Interviewer: The target is a YbaK/aminoacyl-tRNA synthetase-associated domain-containing protein from the Microgenomates group: MNPQTIKQYIKNKNLDVEFFEHRDIDALTTNGAVLATGAKPENILKVLLFIDNGGNKAIAVIQGSRKVDTKKIPGLKKPDLASPDQVKKFLNGQIGGLAPIALPDGIKKIIDKGILELDFVYGSGGSRYTSIKLNPKIILEQPNCMIMDIAKE

The starting antibody Fv, with each chain numbered sequentially, is: VH: QVQLVQSGAEVKKPGASVKVSCKASGYNSKYSSAHWVRQAPGQRLEWMGWILMIRDYERYSQKFQDRVTITRDTSTTTAYMELSSLRSEDTAVYYCALAFFTTDEYGLHIWGQGTMVTVSS VL: DIVMTQSPDSLAVSLGERATINCKSSQSLYKSDWNQIFLAWYQQKPGQPPNLLIYWASNRASGVPDRFSGSGSGTDFTLTISSLQAEDVAVYYCHQLLQEPLTFGGGTKVEIK

Predicted structure:
Amino acid sequence: MNPQTIKQYIKNKNLDVEFFEHRDIDALTTNGAVLATGAKPENILKVLLFIDNGGNKAIAVIQGSRKVDTKKIPGLKKPDLASPDQVKKFLNGQIGGLAPIALPDGIKKIIDKGILELDFVYGSGGSRYTSIKLNPKIILEQPNCMIMDIAKE
Amino acid sequence: QVQLVQSGAEVKKPGASVKVSCKASGYNSKYSSAHWVRQAPGQRLEWMGWILMIRDYERYSQKFQDRVTITRDTSTTTAYMELSSLRSEDTAVYYCALAFFTTDEYGLHIWGQGTMVTVSS
Amino acid sequence: DIVMTQSPDSLAVSLGERATINCKSSQSLYKSDWNQIFLAWYQQKPGQPPNLLIYWASNRASGVPDRFSGSGSGTDFTLTISSLQAEDVAVYYCHQLLQEPLTFGGGTKVEIK
């Protein structure tokens, strides 16, 4: 996953997704993404890979202002956040550069219910220096998605 | 407690349309998908489609895709199913049901009482 | 489309006895990336809408008595009522949620013998 693959995905599926670069602003953190986009923290998404000891995987998509409660992720037992090497291996991406679209079909995607209250959201464009703006519905059109309540209270 | 109340029974002629409403009441009912399922006399339950209660995002059974429209009103927590170009084989009880996002129970949790639609000349 | 086949069509069981309902799918309902079986069971009592009994093939929904249990894997599933009560007179449906259209079994009517 990189900016060129995200652009190609948007084009091939004719998606209503805005793509833009912010070369001088690293969007690794939610605060960095706020600076890069001008968006409120609740409109910023983060995309997280979780893996348990059995090798079971889940991709969580949640607002950057919230934290994932890993006990709420189905089919995983005491999962950990994936390391940089695992993110590269399984998603061909980098931490802070994972887009909420063009994710692997064969890994389950858990979409936090909170993002559905928003008219639009911002996510990575495939690097720490690119972003996309999209309607949350576009994320749900990917294979193996389920909407759940996975945020910490 | 969430409850679903559907609109009343309808008698229609072939070629007409019917619009059935399904009003959800109770805390957090907007965090759900509304499914429409029908049962013709002596037949099995047949899934027609679903819609998110909080956003316009809907999916249809391919069988019904050209005749069914599923809509919602988030402010009243109401789902609607409209079936057009009615035929006698569309005579059935039409159910709405909610699947909640706020639980790990993956299924149709709460069902409406059903709406009988009779199509006759 | 995934075809769901229930057996028997009807079942008469004495009060306090075990009732067993079978459901077979035309393809596996197990999805390895979810580590879950996409099958639910519903109870429809006379004159009432259906209610969720079992999700993920074997998990009881909230408020469902422990005499109800679901089991099975792959393509073969069972709903068991360990000690039939009078209020259990109903039609029972299996339902797959793996792929659209989300198809149902034909139903099994349970009566008191």

Designer: All structures and binding effects here are predictions from computer-modelled interfaces, not measurements.

Interviewer: What does light-chain Trp34Phe do?

Designer: It is predicted to weaken binding greatly. The tryptophan, in CDR-L1, lies against target Pro74, Lys108, Ile110, Cys145 and Met146, whereas the mutant has no reliable placement. The smaller ring probably cannot span this largely nonpolar patch, so tryptophan stays.

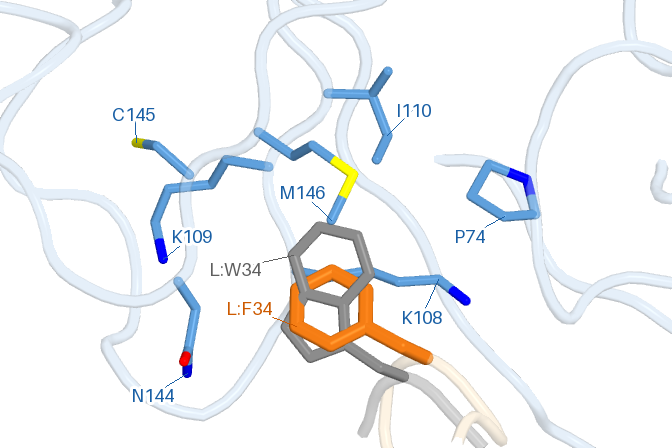
Light-chain Trp34Phe overlaid on the earlier pose, with the old side chain gray, the new one orange, and target residues including Pro74, Ile110 and Met146 blue. Each close-up shows one of several predicted models, with close polar atoms joined by dashes; the discussion ignores those that don't recur across predictions.

Interviewer: And heavy-chain Thr102Ala?

Designer: This mutant is expected to be a much weaker binder, and is dropped. The threonine, in CDR-H3, rests against target Lys113. Alanine may be too small to supply that contact or support the loop, but the modelled complex is too uncertain to tell.

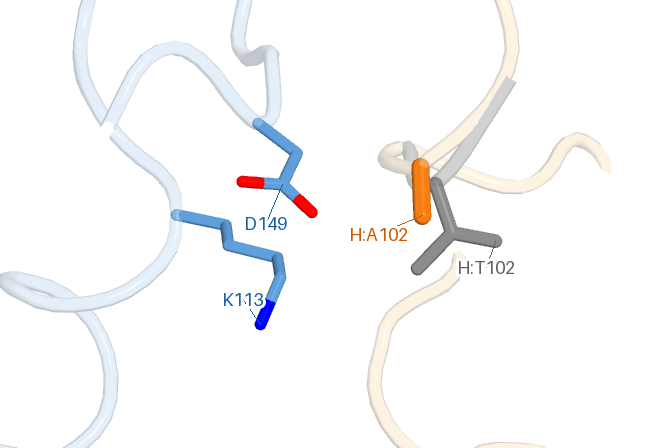
Heavy-chain Thr102Ala overlaid on the earlier pose, near target Lys113 and Asp149.

Interviewer: What about heavy-chain Arg55Ala/Tyr106Met with light-chain Asp33Ala/Phe38Tyr?

Designer: Together they are predicted to be harmless, but bring no gain and are not kept. Heavy-chain Ala55 gives up a salt bridge to target Asp119 and hydrogen bonds to the neighbouring backbone. Contact with target Met146 fades at heavy-chain 106 and light-chain 38. Light-chain Ala33 touches target Asn144 without the former hydrogen bond, while light-chain Trp34 gains one to that residue's backbone but leaves target Pro74. Gains and losses may cancel.

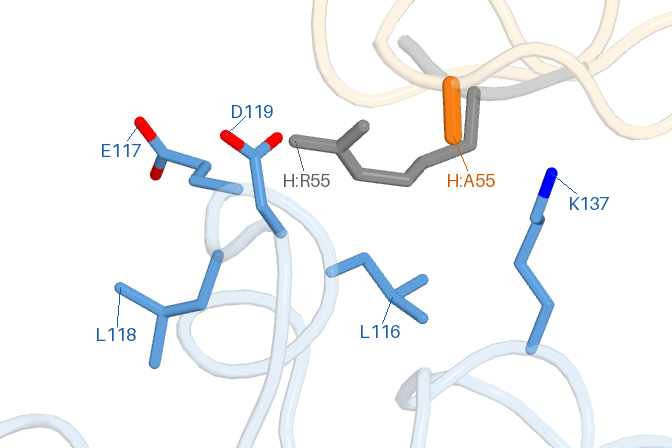
Heavy-chain Arg55Ala with target Leu116, Asp119 and Lys137.

Interviewer: How does heavy-chain Tyr31Trp fare?

Designer: It is predicted to strengthen binding, giving the best design so far. Both rings, in CDR-H1, lie against target Lys113 and Glu117 on a helix. Tyrosine's hydrogen bond to that glutamate disappears, as does the contact between heavy-chain Tyr57 and target Lys137. The broader ring plausibly compensates by covering more of the helix side chains' hydrocarbon portions.

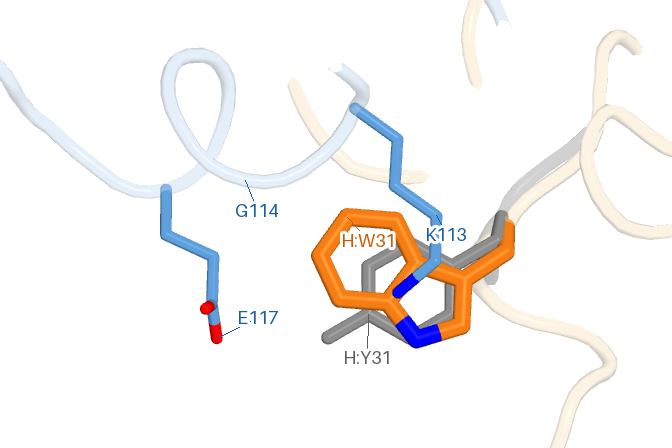
Heavy-chain Tyr31Trp with target Lys113, Gly114 and Glu117.

Interviewer: What happens with heavy-chain Trp31Tyr/Asp56Pro/Phe101Leu plus light-chain Trp34Phe?

Designer: The combination is predicted to be very harmful and is discarded. No dependable complex emerges. Beforehand, heavy-chain Phe101 meets target Ile147 and forms a backbone hydrogen bond with target Asp149, while heavy-chain Asp56 has no consistent partner. The light-chain edit is a suspect, given its effect alone, but the contributions cannot be separated.

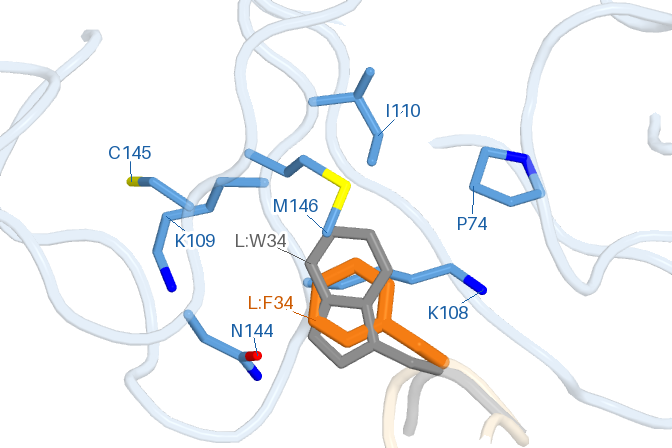
Light-chain Trp34Phe overlaid on the earlier pose, among target Pro74, Lys108, Ile110 and Met146.

Interviewer: And heavy-chain Tyr106Lys?

Designer: A weaker binder is expected, so the edit is not adopted here. Either side chain reaches from CDR-H3 to target Met146, so the contacts alone do not explain it. Perhaps a flat ring suits methionine better than a flexible, charged chain does.

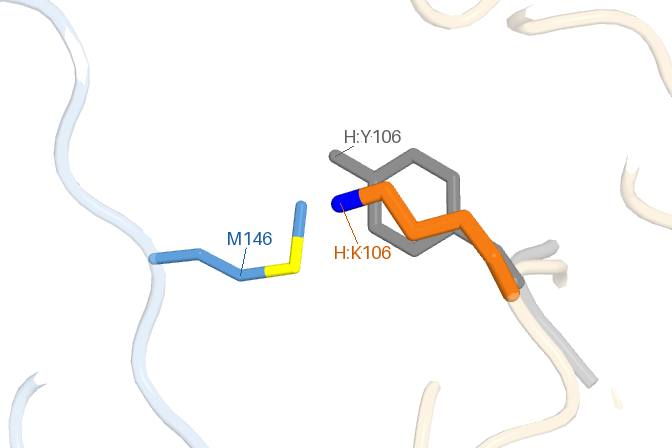
Heavy-chain Tyr106Lys beside target Met146.

Interviewer: What comes of heavy-chain Leu52Val/Ile54Val/Phe101Lys/Tyr106Phe?

Designer: It is predicted to weaken binding sharply and is set aside. The original residues cover target Leu116, Glu117, Met146 and Ile147, and the mutant cannot be positioned with confidence. Shortening two CDR-H2 side chains while bringing a charge to that isoleucine could spoil the hydrophobic fit, though no single edit can be blamed.

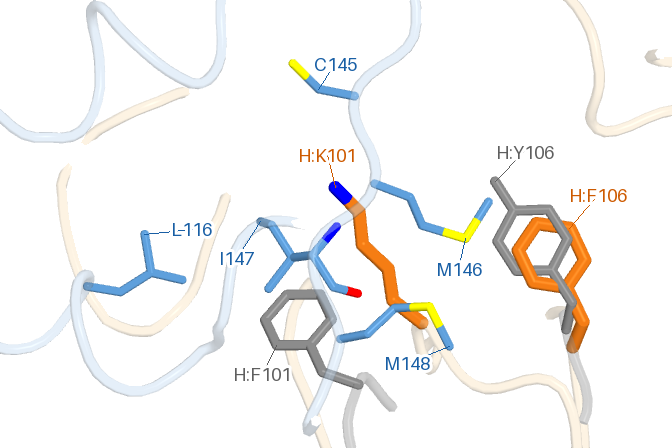
Heavy-chain Phe101Lys/Tyr106Phe overlaid on the earlier pose, near target Leu116, Met146 and Ile147.

Interviewer: What about light-chain Trp34Gln?

Designer: That is predicted to be very harmful, and tryptophan stays. In the best design so far, it covers the patch around target Ile110 and hydrogen-bonds to target Asn144. Glutamine can donate hydrogen bonds too, yet yields no trustworthy pose. Together with the phenylalanine result, this suggests that the site needs the large indole ring.

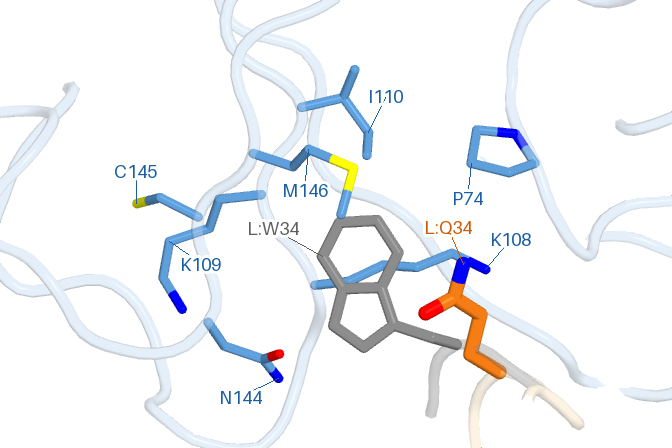
Light-chain Trp34Gln overlaid on the earlier pose, among target Pro74, Ile110, Asn144 and Met146.

Interviewer: And its neighbour, light-chain Asp33Ser?

Designer: This mutant is expected to be a stronger binder and becomes the best design so far. Serine retains the hydrogen bond to target Asn144, although a backbone hydrogen bond to target Lys108 goes, and light-chain Trp34 loses touch with target Cys145. Those losses do not explain a gain; possibly a small neutral group is easier to withdraw from water than aspartate.

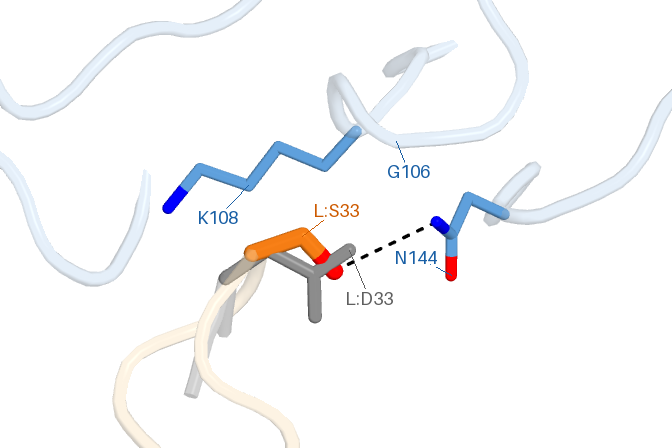
Light-chain Asp33Ser with target Gly106, Lys108 and Asn144.

Interviewer: What does heavy-chain Arg55Met do?

Designer: It is predicted to be helpful, and is carried forward. Arginine, in CDR-H2, forms a salt bridge with target Asp119 and hydrogen bonds to the backbone of target Leu116 and Leu118. Methionine instead settles against target Leu116 and Lys137. Exposed polar bonds often add little because water competes for them, so nonpolar contact without a positive charge near that lysine may be worth more.

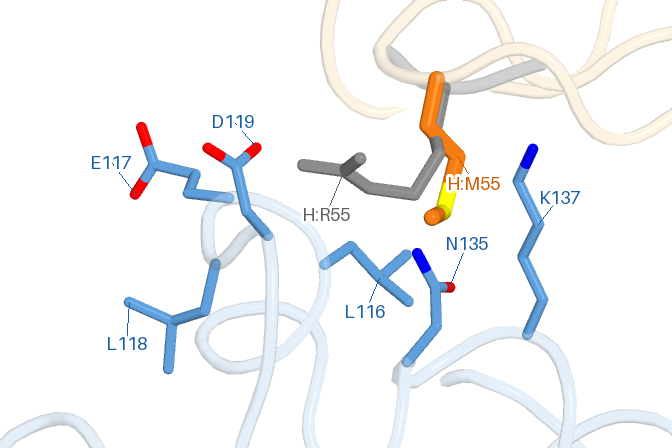
Heavy-chain Arg55Met with target Leu116, Asp119 and Lys137.

Interviewer: How about heavy-chain Tyr57Val/Arg59Gly/Thr102Arg/Tyr106Asp?

Designer: Binding is predicted to be far weaker, so none is kept. The mutant's placement is unreliable. Heavy-chain Tyr57 ordinarily lies along target Lys137, Leu140 and Glu141, while heavy-chain Arg59 makes no lasting contact. Losing that ring, loosening the backbone with glycine, or putting arginine near target Lys113 and aspartate near target Met146 could each contribute.

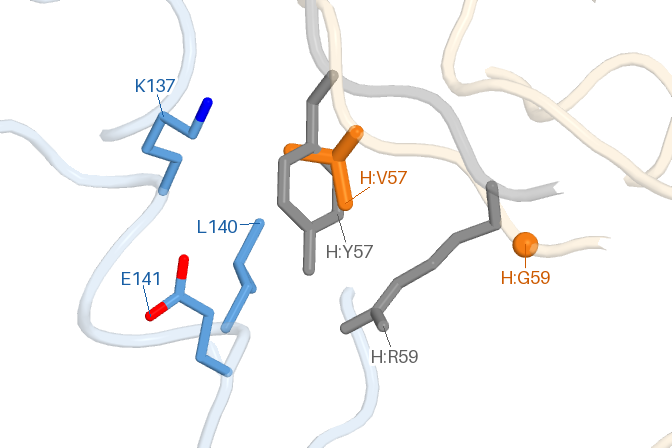
Heavy-chain Tyr57Val/Arg59Gly with target Lys137, Leu140 and Glu141.

Interviewer: And heavy-chain Ser29Val/Ala99Phe/Tyr106Lys/His109Gln?

Designer: This set is predicted to strengthen binding, and all four edits join the best design so far. Heavy-chain Phe99 newly grazes target Met146, which heavy-chain Lys106 contacts as tyrosine did. Heavy-chain positions 29 and 109 have no regular target partner before or after. Since the lysine alone is unfavorable in an earlier design, the accompanying edits may compensate, perhaps by shaping the loops, but the contacts leave the cause open.

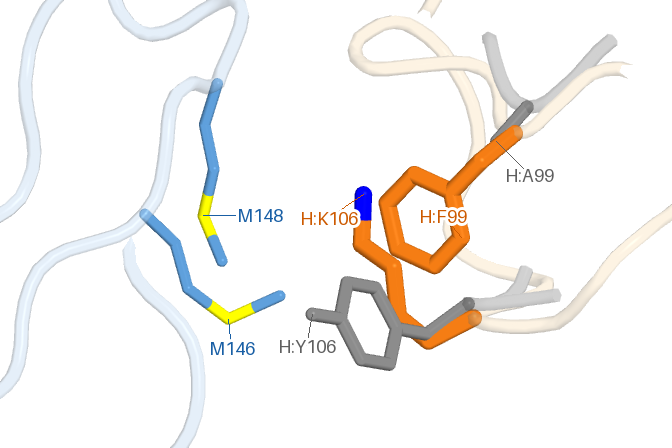
Heavy-chain Ala99Phe/Tyr106Lys with target Met146 and Met148.

Interviewer: What does heavy-chain Asp56Val change?

Designer: It is predicted to leave binding about the same, so aspartate remains. A marginal contact with target Lys137 disappears, and light-chain Trp56 picks up one with target Met146. The edited position seems peripheral.

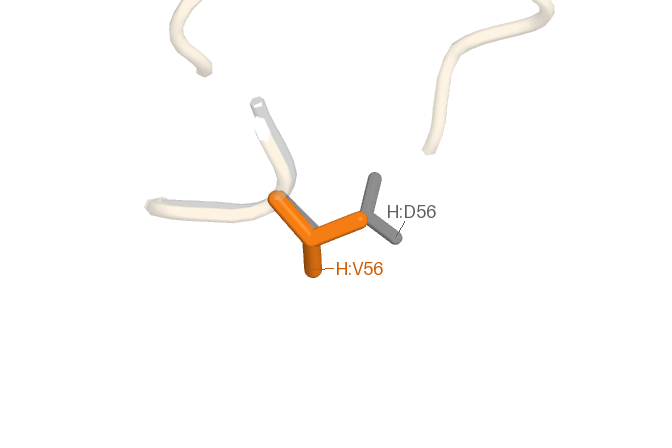
Heavy-chain Asp56Val, with no target residue close enough to draw.

Interviewer: What about heavy-chain Leu52Ile/Phe99Tyr/Phe101Tyr/Thr102Ile?

Designer: The mutant is expected to be a much weaker binder and is rejected. Heavy-chain residue 52 switches from target Ile147 to Leu116, while heavy-chain 99 still only brushes target Met146. Heavy-chain 101 and 102 keep their partners and add target Leu116 and Asp149, respectively. The contacts offer no clear cause, and touching more residues need not mean fitting better.

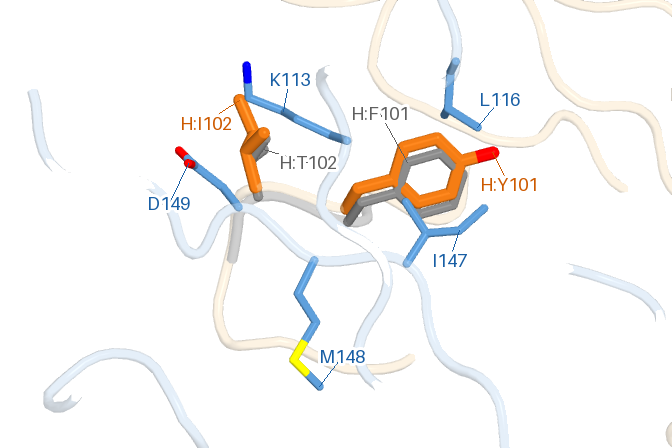
Heavy-chain Phe101Tyr/Thr102Ile with target Lys113, Leu116, Ile147 and Asp149.

Interviewer: Which design is best overall?

Designer: The one carrying heavy-chain Ser29Val/Tyr31Trp/Arg55Met/Ala99Phe/Tyr106Lys/His109Gln and light-chain Asp33Ser. Its interface is modelled with confidence, and it is expected to be a much stronger binder than the starting design: VH: QVQLVQSGAEVKKPGASVKVSCKASGYNVKWSSAHWVRQAPGQRLEWMGWILMIMDYERYSQKFQDRVTITRDTSTTTAYMELSSLRSEDTAVYYCALFFFTTDEKGLQIWGQGTMVTVSS VL: DIVMTQSPDSLAVSLGERATINCKSSQSLYKSSWNQIFLAWYQQKPGQPPNLLIYWASNRASGVPDRFSGSGSGTDFTLTISSLQAEDVAVYYCHQLLQEPLTFGGGTKVEIK

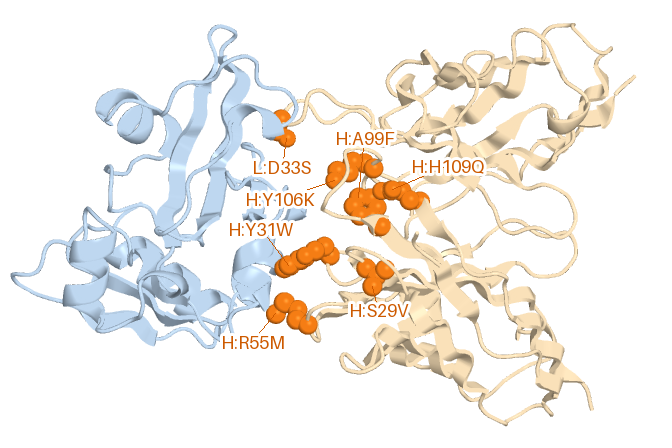
The whole final complex, with the target pale blue, the binder pale orange, and side chains that differ from the start as orange spheres.

Interviewer: So what does this target want from a binder?

Designer: The predictions favor broad nonpolar contact with a few polar links. On the light chain, that means tryptophan at 34, covering the strands around target Ile110 and Met146, and a small neutral serine at 33, hydrogen-bonded to target Asn144.

On the heavy chain, they favor Trp31 and Thr102 against target Lys113, and methionine over arginine at 55, beside target Leu116 and Lys137. Heavy-chain Leu52, Ile54 and Phe101 provide hydrophobic cover for target Leu116 and Ile147, and heavy-chain Tyr57 lines the helix around target Leu140, though no single edit tests these four. Heavy-chain Lys30 adds a modelled salt bridge to target Glu117.

The predictions argue against shrinking light-chain Trp34 or heavy-chain Thr102, and against introducing heavy-chain Lys106 by itself. They also disfavor combinations that trim the hydrophobic contacts while adding charge beside the target's nonpolar surface.